The starting design was an antibody Fv against an archaeal DUF2110 family protein, possibly a single domain of it.

Target: MTSNQYVAIAWEGSREESLPLQAILRTEGYVFTVEENEDFISIEVQIENESIRQLRDDVDALLVHFSSLED

Starting design: VH: EVQLVQSGAEVKKPGASVKVSCKASGYTFSPDFFYWVRQAPGQGLEWIGEIFPQGGITNFNEKFKSRATLTVDTSTSTAYLELSSLRSEDTAVYYCARGVGMKYWGQGTLVTVSS VL: DIQMTQSPSSLSASVGDRVTITCKASQNIGSYLAWFQQKPGKAPKGLIYSASTLHSGVPSRFSGSGSGTDFTLTISSLQPEDFATYYCQQSDSDPLTFGQGTKVEIK

This is the structural model for those sequences.
Amino acid sequence: MTSNQYVAIAWEGSREESLPLQAILRTEGYVFTVEENEDFISIEVQIENESIRQLRDDVDALLVHFSSLED
Amino acid sequence: EVQLVQSGAEVKKPGASVKVSCKASGYTFSPDFFYWVRQAPGQGLEWIGEIFPQGGITNFNEKFKSRATLTVDTSTSTAYLELSSLRSEDTAVYYCARGVGMKYWGQGTLVTVSS
Amino acid sequence: DIQMTQSPSSLSASVGDRVTITCKASQNIGSYLAWFQQKPGKAPKGLIYSASTLHSGVPSRFSGSGSGTDFTLTISSLQPEDFATYYCQQSDSDPLTFGQGTKVEIK
Repeated sequence: MTSNQYVAIAWEGSREESLPLQAILRTEGYVFTVEENEDFISIEVQIENESIRQLRDDVDALLVHFSSLED
Repeated sequence: EVQLVQSGAEVKKPGASVKVSCKASGYTFSPDFFYWVRQAPGQGLEWIGEIFPQGGITNFNEKFKSRATLTVDTSTSTAYLELSSLRSEDTAVYYCARGVGMKYWGQGTLVTVSS
Repeated sequence: DIQMTQSPSSLSASVGDRVTITCKASQNIGSYLAWFQQKPGKAPKGLIYSASTLHSGVPSRFSGSGSGTDFTLTISSLQPEDFATYYCQQSDSDPLTFGQGTKVEIK
């Protein structure tokens, strides 16, 4: 059995909005996928960690990045 | 804007169960943890547990683990706390919360347990 | 469980005063500490996360400091709307635990 817990966080938006997010995700080393649709970009970020505390921290860090792009 | 809207107040007898709902709206992204916290009258805050909607990963305060059930209906963005074998000591306002550092809180659901 | 002890339990202060509330953890929690404000009859509201980071929309008169076991919430110039109970909360170890609260009353 694996020792890690796994969550996925989804983001959708325009290509223009997605570019700075994708750059942050690469720089910070997140595992993510990008799917381009007719009118929007879908991004799914995969977060894996051994402990629930670290998982909360990783999720919160990602949400801060999402929030900064809305400003 | 992020909003958490909880179900209405409940009055229960000892030994019964209660199920509180928490509907999230206004997110541009999902999922995020749902946290549950309660506050007895005139008392401080007590963490009950949390659930991550996708995959159903749950984490409980051991005090509640045998009596509490957390679920999420992802199609409606609604989290549920069910607390069984209620006692008068369970009388409290029950809150859901979300976001970085529990930034966003529901309005609270008063559950009164009396004989 | 990590015990969070706040000081003082209550205080009275005048508008314009500098108010300091402390929170002590029973073990090192790094910077995994949040501060909340709760007004009577209302849900708590997040003020600060990661010990010192202010949530957006929170007035700049609020600040947090500390790491490890000793943490401080400061209100640099108390306003009438700051009458509330303040809680600290650690998220380093399960169960997540809150301080017992500090009630701030305006003279």

Every structure and outcome here came from computational prediction, and none was measured in the lab. H: and L: mark the binder's heavy and light chains, target residues have no prefix, and numbering is sequential along each chain.

The Fv sat along the target's helical stretch from I52 to E70 and reached a neighboring strand. H:F29 and H:F33 covered hydrophobic helix residues, H:T28 hydrogen-bonded to E70, and H:S30 made a backbone hydrogen bond with A10 in the strand. H:E50 and L:D94 both formed salt bridges with R56. Each round was built on, and compared with, the best design so far, called the template.

## Round 1: L:Y32A + L:D94Q

L:Y32 in CDR-L1 lay against R53 and D57, hydrogen-bonding to the latter, and L:D94 in CDR-L3 paired with R56. The variant ranked far lower, and no reliable pose emerged. Losing a ring and a charge together may have left the light chain too little to hold.

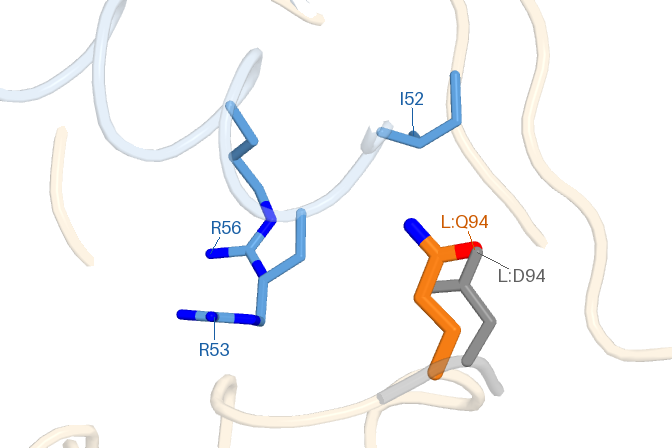
L:D94Q near I52, R53 and R56, with the old side chain gray, the new one orange and target residues blue. These views use one predicted model apiece and draw its polar contacts as dashes; a bond that most other predictions lack is treated as absent in the text.

## Round 2: H:P31F + L:D92W

H:P31 in CDR-H1 had no stable contact, while L:D92 hydrogen-bonded to R53 through the backbone. Predicted binding was stronger, and this became the template. H:F31 nestled against I9, L63 and F66, and L:W92 kept the backbone bond while packing against R53. The added nonpolar contact probably outweighed the loss of three links: H:S30 to A10, H:F29 to L63 and H:I57 to Q5.

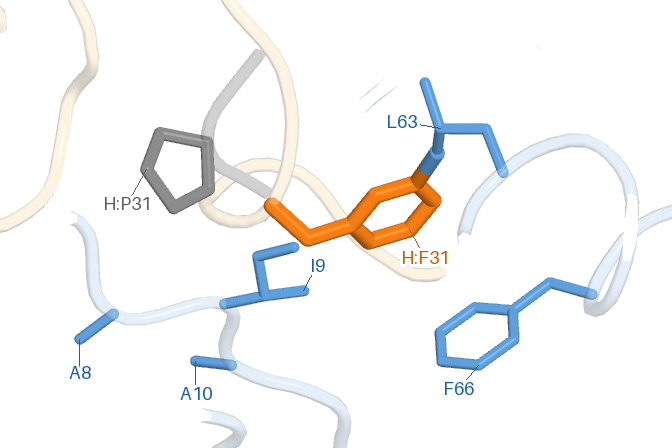
H:P31F with A8, I9, A10, L63 and F66.

## Round 3: H:E50W + L:D94E

Both swaps replaced salt-bridge partners of R56, one in CDR-H2 and one in CDR-L3. The calculation disfavored the pair. H:W50 rested on I52, and L:E94, although still acidic, only grazed I52 and R56. L:S91 gained a backbone hydrogen bond to R56, but L:L96 lost that arginine and H:F33 lost I52. The two missing salt bridges were the likely cost.

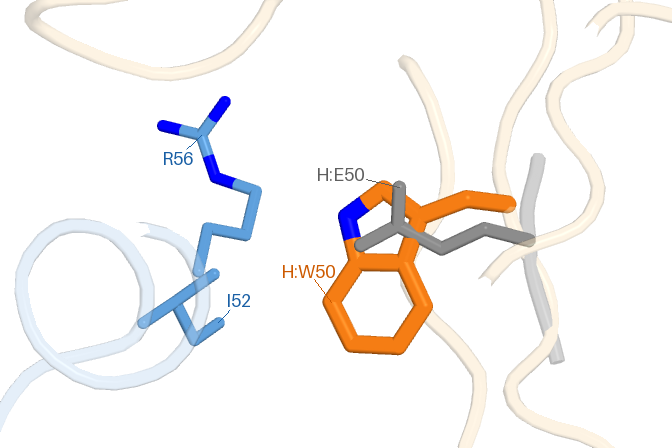
H:E50W beside I52 and R56.

## Round 4: H:Y27K + H:N59H

H:Y27 in CDR-H1 had no lasting hold on the target, and H:N59 in CDR-H2 touched I52. This design ranked lower. Yet H:K27 formed a salt bridge with E70, and H:H59 kept I52 while hydrogen-bonding to Q5. These contacts did not explain the drop.

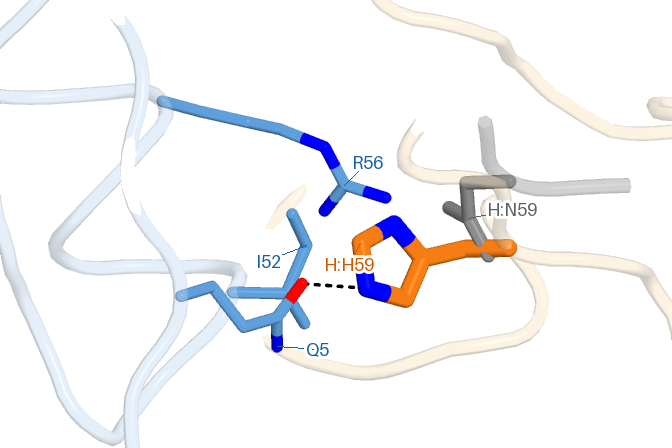
H:N59H with Q5, I52 and R56.

## Round 5: H:V100I + L:D94F

H:V100 in CDR-H3 sat against D60, L63 and V64, and L:D94 bridged to R56. Predicted binding was much weaker, with no dependable placement of the Fv. Phenylalanine could not replace the charge pair, and isoleucine may have crowded the helix, but the two effects could not be separated.

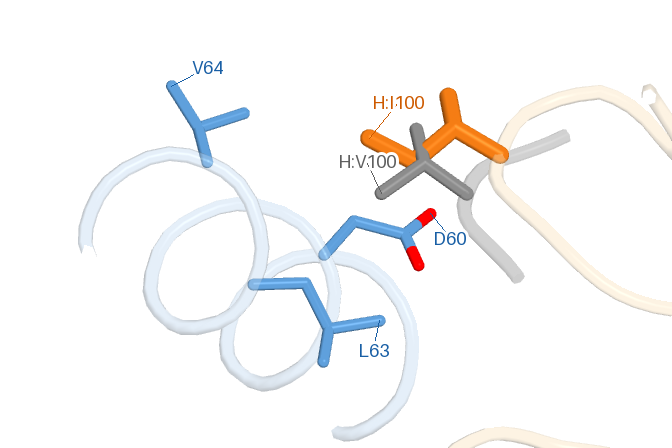
H:V100I next to D60, L63 and V64.

## Round 6: L:Y32S + L:W92D

L:Y32 contacted R53 and D57, while L:W92 leaned on R53 and shared a backbone hydrogen bond with it. The rank hardly moved, and the template stayed. L:S32 lost touch with the target, but L:D92 kept the backbone bond and added a salt bridge to R53. That bridge, with added packing by H:F29, H:Y35 and H:F52, may have offset the missing rings.

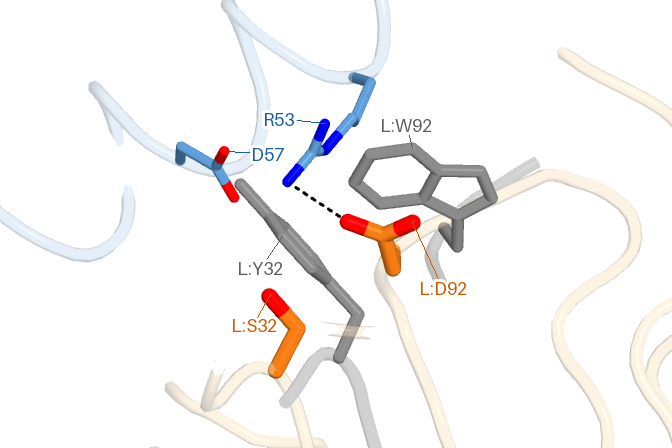
L:W92D and L:Y32S with R53 and D57.

## Round 7: H:F33R + H:Q54N

H:F33 in CDR-H1 covered I52, L55, R56 and V59, whereas H:Q54 in CDR-H2 only brushed A8 and A10. The variant was strongly disfavored by the calculation, and its pose was uncertain. Losing the ring was the likelier cause, and its replacement also brought positive charge to a largely hydrophobic patch beside R56.

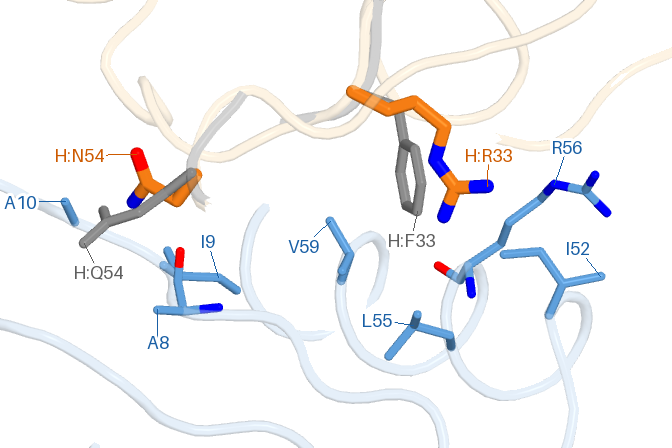
H:F33R and H:Q54N, overlaid on the template's pose, with A8, I9, A10, I52, L55, R56 and V59.

## Round 8: L:S93T

L:S93 in CDR-L3 made no persistent target contact. Predicted binding was essentially unchanged, and the swap was not kept. Threonine also stayed clear of the target, so its extra methyl group apparently had nothing to engage.

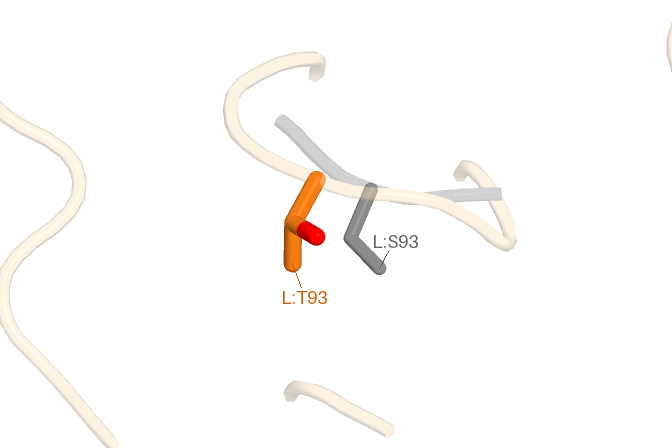
L:S93T, with no target residue close enough to be drawn.

## Round 9: H:S30T + H:F31P

H:S30 had no regular contact in this template, and H:F31 packed against I9, L63 and F66. The pair ranked lower. H:T30 restored the backbone hydrogen bond with A10, but H:P31 reached only I9. This suggested that a ring spanning strand and helix was worth more than that bond.

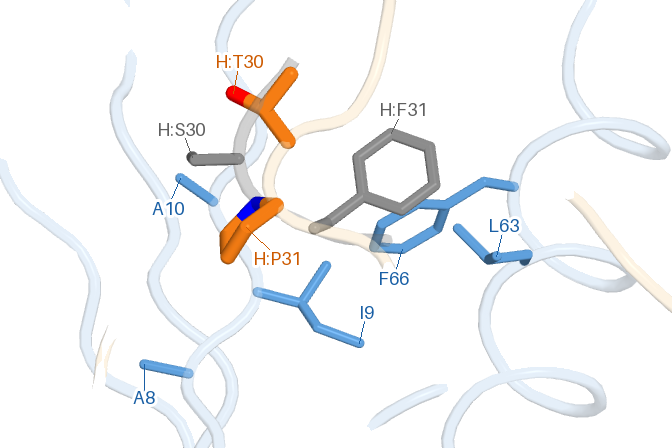
H:F31P and H:S30T with A8, I9, A10, L63 and F66.

## Round 10: H:D32Y + H:V100D

H:D32 in CDR-H1 touched L63 and sat near the like-charged D60, while H:V100 contacted D60, L63 and V64. Predicted binding was far weaker, and the complex could not be placed with confidence. Aspartate at H:100 would have faced both an acid and nonpolar side chains, though the bulky tyrosine may also have interfered.

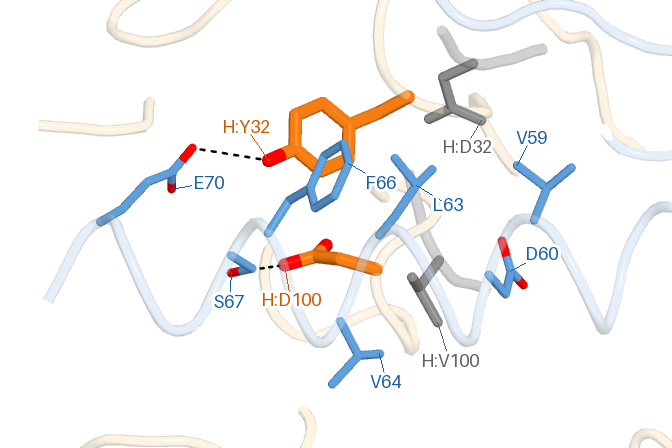
H:V100D and H:D32Y with V59, D60, L63, V64, F66, S67 and E70.

## Round 11: H:F52E

H:F52 in CDR-H2 lay across V7, A8, I9 and V59. The calculation scarcely distinguished the variant from the template, which was retained. H:E52 touched only L55, while H:F31 gained V59 and H:F29 regained L63. The ring seemed dispensable, perhaps because its neighbors packed more fully without it.

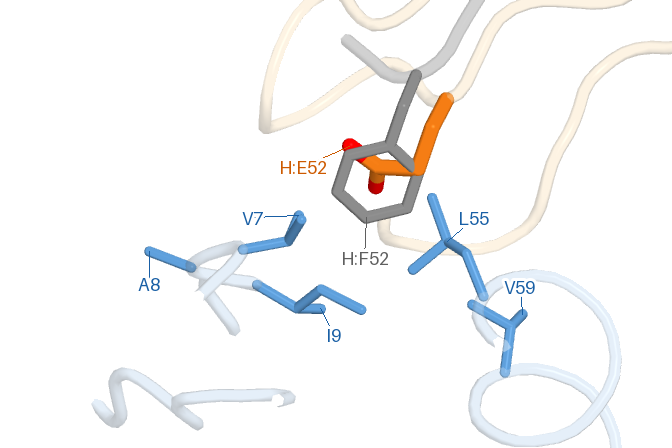
H:F52E among V7, A8, I9, L55 and V59.

## Round 12: L:W92D + L:D94V

L:W92 held R53 through packing and a backbone hydrogen bond, and L:D94 was paired with R56. Predicted binding came out weaker. L:D92 barely reached R53, L:V94 made no steady contact, and L:L96 slipped off R56. New contacts from H:F31 to V59 and from the L:S91 backbone to R56 did not compensate. Since L:W92D had been tolerated in round 6, the lost L:D94 salt bridge was the main suspect.

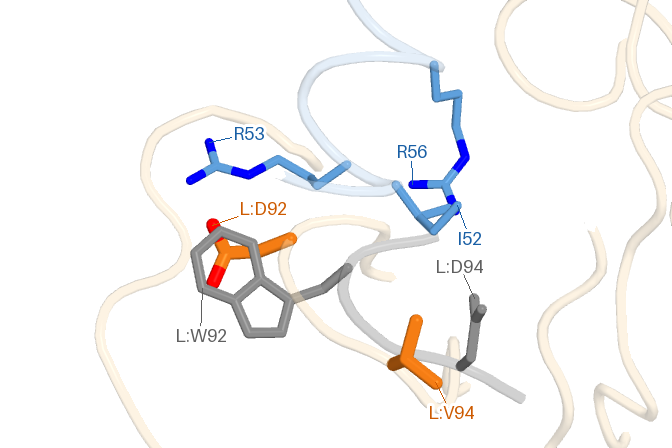
L:W92D and L:D94V with I52, R53 and R56.

## Round 13: H:F52L

This swap again replaced the ring that touched V7, A8, I9 and V59. It ranked far higher and became the template. H:L52 contacted only V59, but H:F31 gained V59, H:F29 gained L21 and S67, and H:D32 no longer sat close to D60. A smaller side chain probably let CDR-H1 settle better, and leucine, unlike glutamate, suited the nonpolar surroundings.

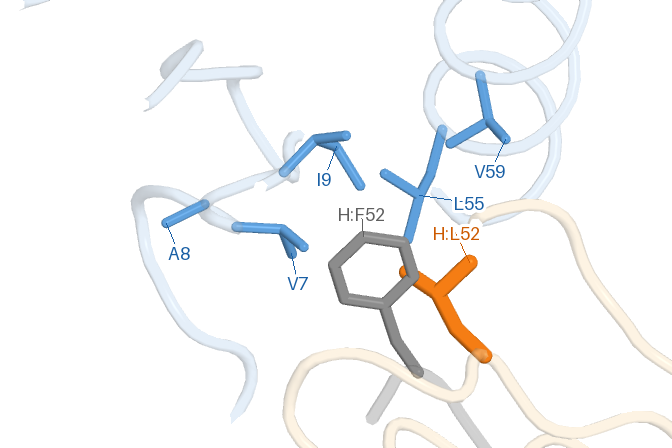
H:F52L among V7, A8, I9, L55 and V59.

## Round 14: L:S93T

L:S93 still had no steady contact in the new template. Swapping it left the rank about level, and the template was unchanged. As before, threonine did not engage the target.

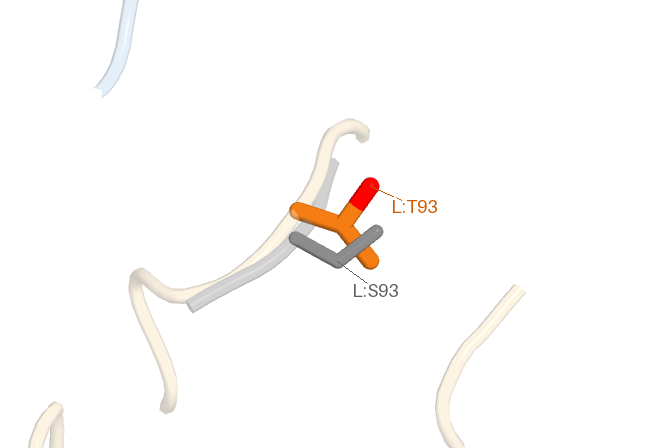
L:S93T, with no target residue near enough to appear.

## Round 15: H:F33L

H:F33 rested on I52, L55, R56 and V59. With this single swap, predicted binding was much weaker and no trustworthy pose remained. Hydrophobicity alone was evidently insufficient, so the patch probably needed the size and flat face of the ring, in keeping with round 7.

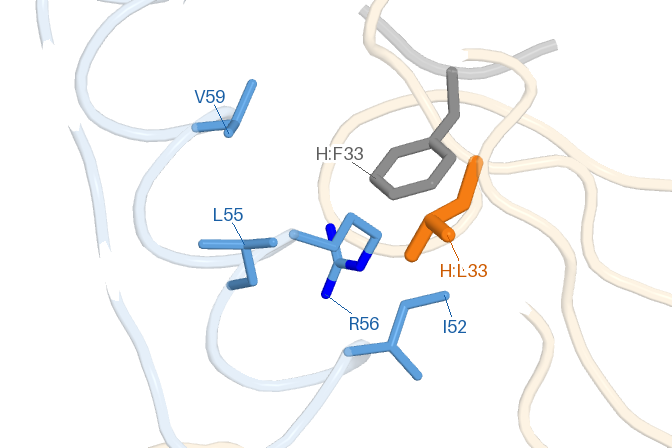
H:F33L with I52, L55, R56 and V59.

## Round 16: L:S91Y

L:S91 in CDR-L3 made only glancing contact with R53 and R56. The swap was neither favored nor disfavored to any clear degree, and was not adopted. Tyrosine touched the same arginines just as lightly, so its bulk seemed to add no useful packing.

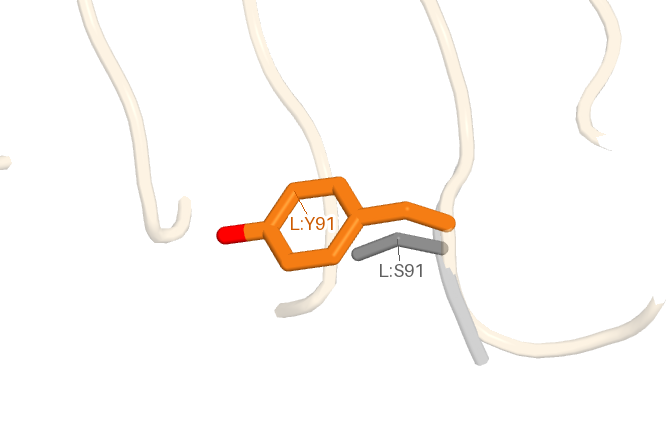
L:S91Y, with no target residue within drawing range.

## Round 17: H:D32L + H:V100K

In this template, H:D32 packed against L63 and H:V100 against D60. The variant ranked much lower and had no well-defined pose. Lysine might in principle have paired with D60, but it may have been too long for the site. Removing H:D32 could equally have disturbed CDR-H1.

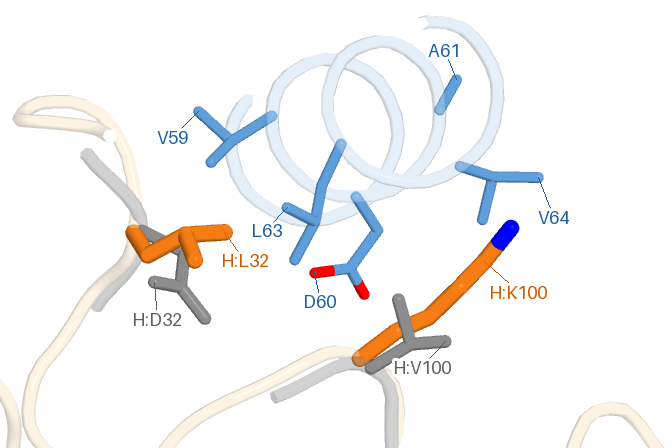
H:V100K and H:D32L, overlaid on the template's pose, with V59, D60, A61, L63 and V64.

## Round 18: H:G55S + L:S93T

Neither H:G55 in CDR-H2 nor L:S93 had a stable target contact. The calculation favored the pair, and both swaps were carried forward. H:S55 just grazed V7, and L:T93 remained out of contact. Because L:S93T alone had made no clear difference on this template, H:G55S was the likely contributor. So light a contact explained little, though serine may have stiffened the loop.

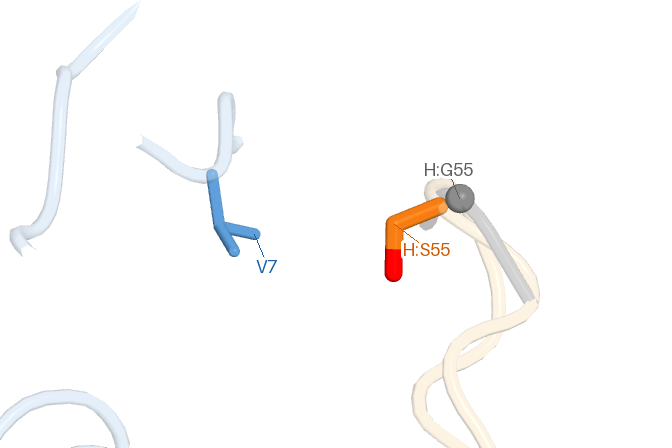
H:G55S beside V7.

## The overall best design

The round 18 design, carrying H:P31F + H:F52L + H:G55S + L:D92W + L:S93T, ranked far higher than the start and had a confidently predicted interface.

Final design: VH: EVQLVQSGAEVKKPGASVKVSCKASGYTFSFDFFYWVRQAPGQGLEWIGEILPQSGITNFNEKFKSRATLTVDTSTSTAYLELSSLRSEDTAVYYCARGVGMKYWGQGTLVTVSS VL: DIQMTQSPSSLSASVGDRVTITCKASQNIGSYLAWFQQKPGKAPKGLIYSASTLHSGVPSRFSGSGSGTDFTLTISSLQPEDFATYYCQQSWTDPLTFGQGTKVEIK

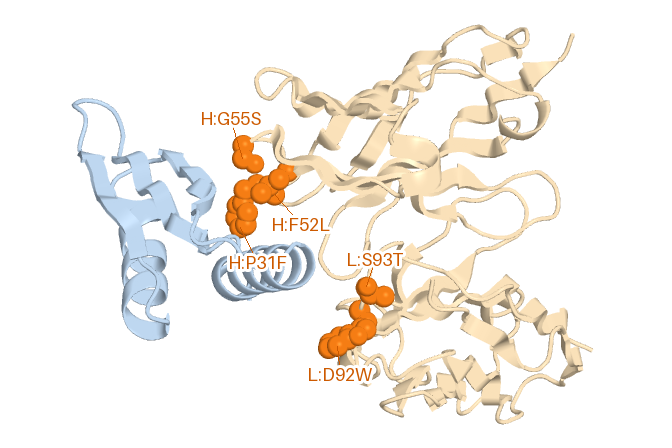
The whole final complex, with the target pale blue, the binder pale orange and side chains that differ from the start as orange spheres.

## What the predictions favored

The predictions favored aromatic CDR-H1 residues over the target's hydrophobic surface. H:F33 covered I52, L55, R56 and V59, and even leucine could not substitute. H:F31 spanned I9, V59, L62, L63 and F66, while H:F29 reached W11, L21, F66 and S67. Next to them, H:52 did best with leucine, smaller than phenylalanine but still nonpolar. Serine was the apparent preference at H:55, and hydrogen bonds from H:T28 to E70 and H:Q54 to the A10 backbone lined the edges.

At R56, the favored arrangement was two acids, H:E50 and L:D94. R53 accommodated either the L:Y32 and L:W92 rings or a salt bridge from L:D92, and L:91 and L:93 tolerated the swaps tried.

The changes to avoid were losing the H:F33 ring, returning H:31 to proline, and replacing L:D94 or the compact H:V100 and H:D32 near D60 and L63. Apart from H:F33, those positions were only changed in pairs, so their individual roles remained inferences.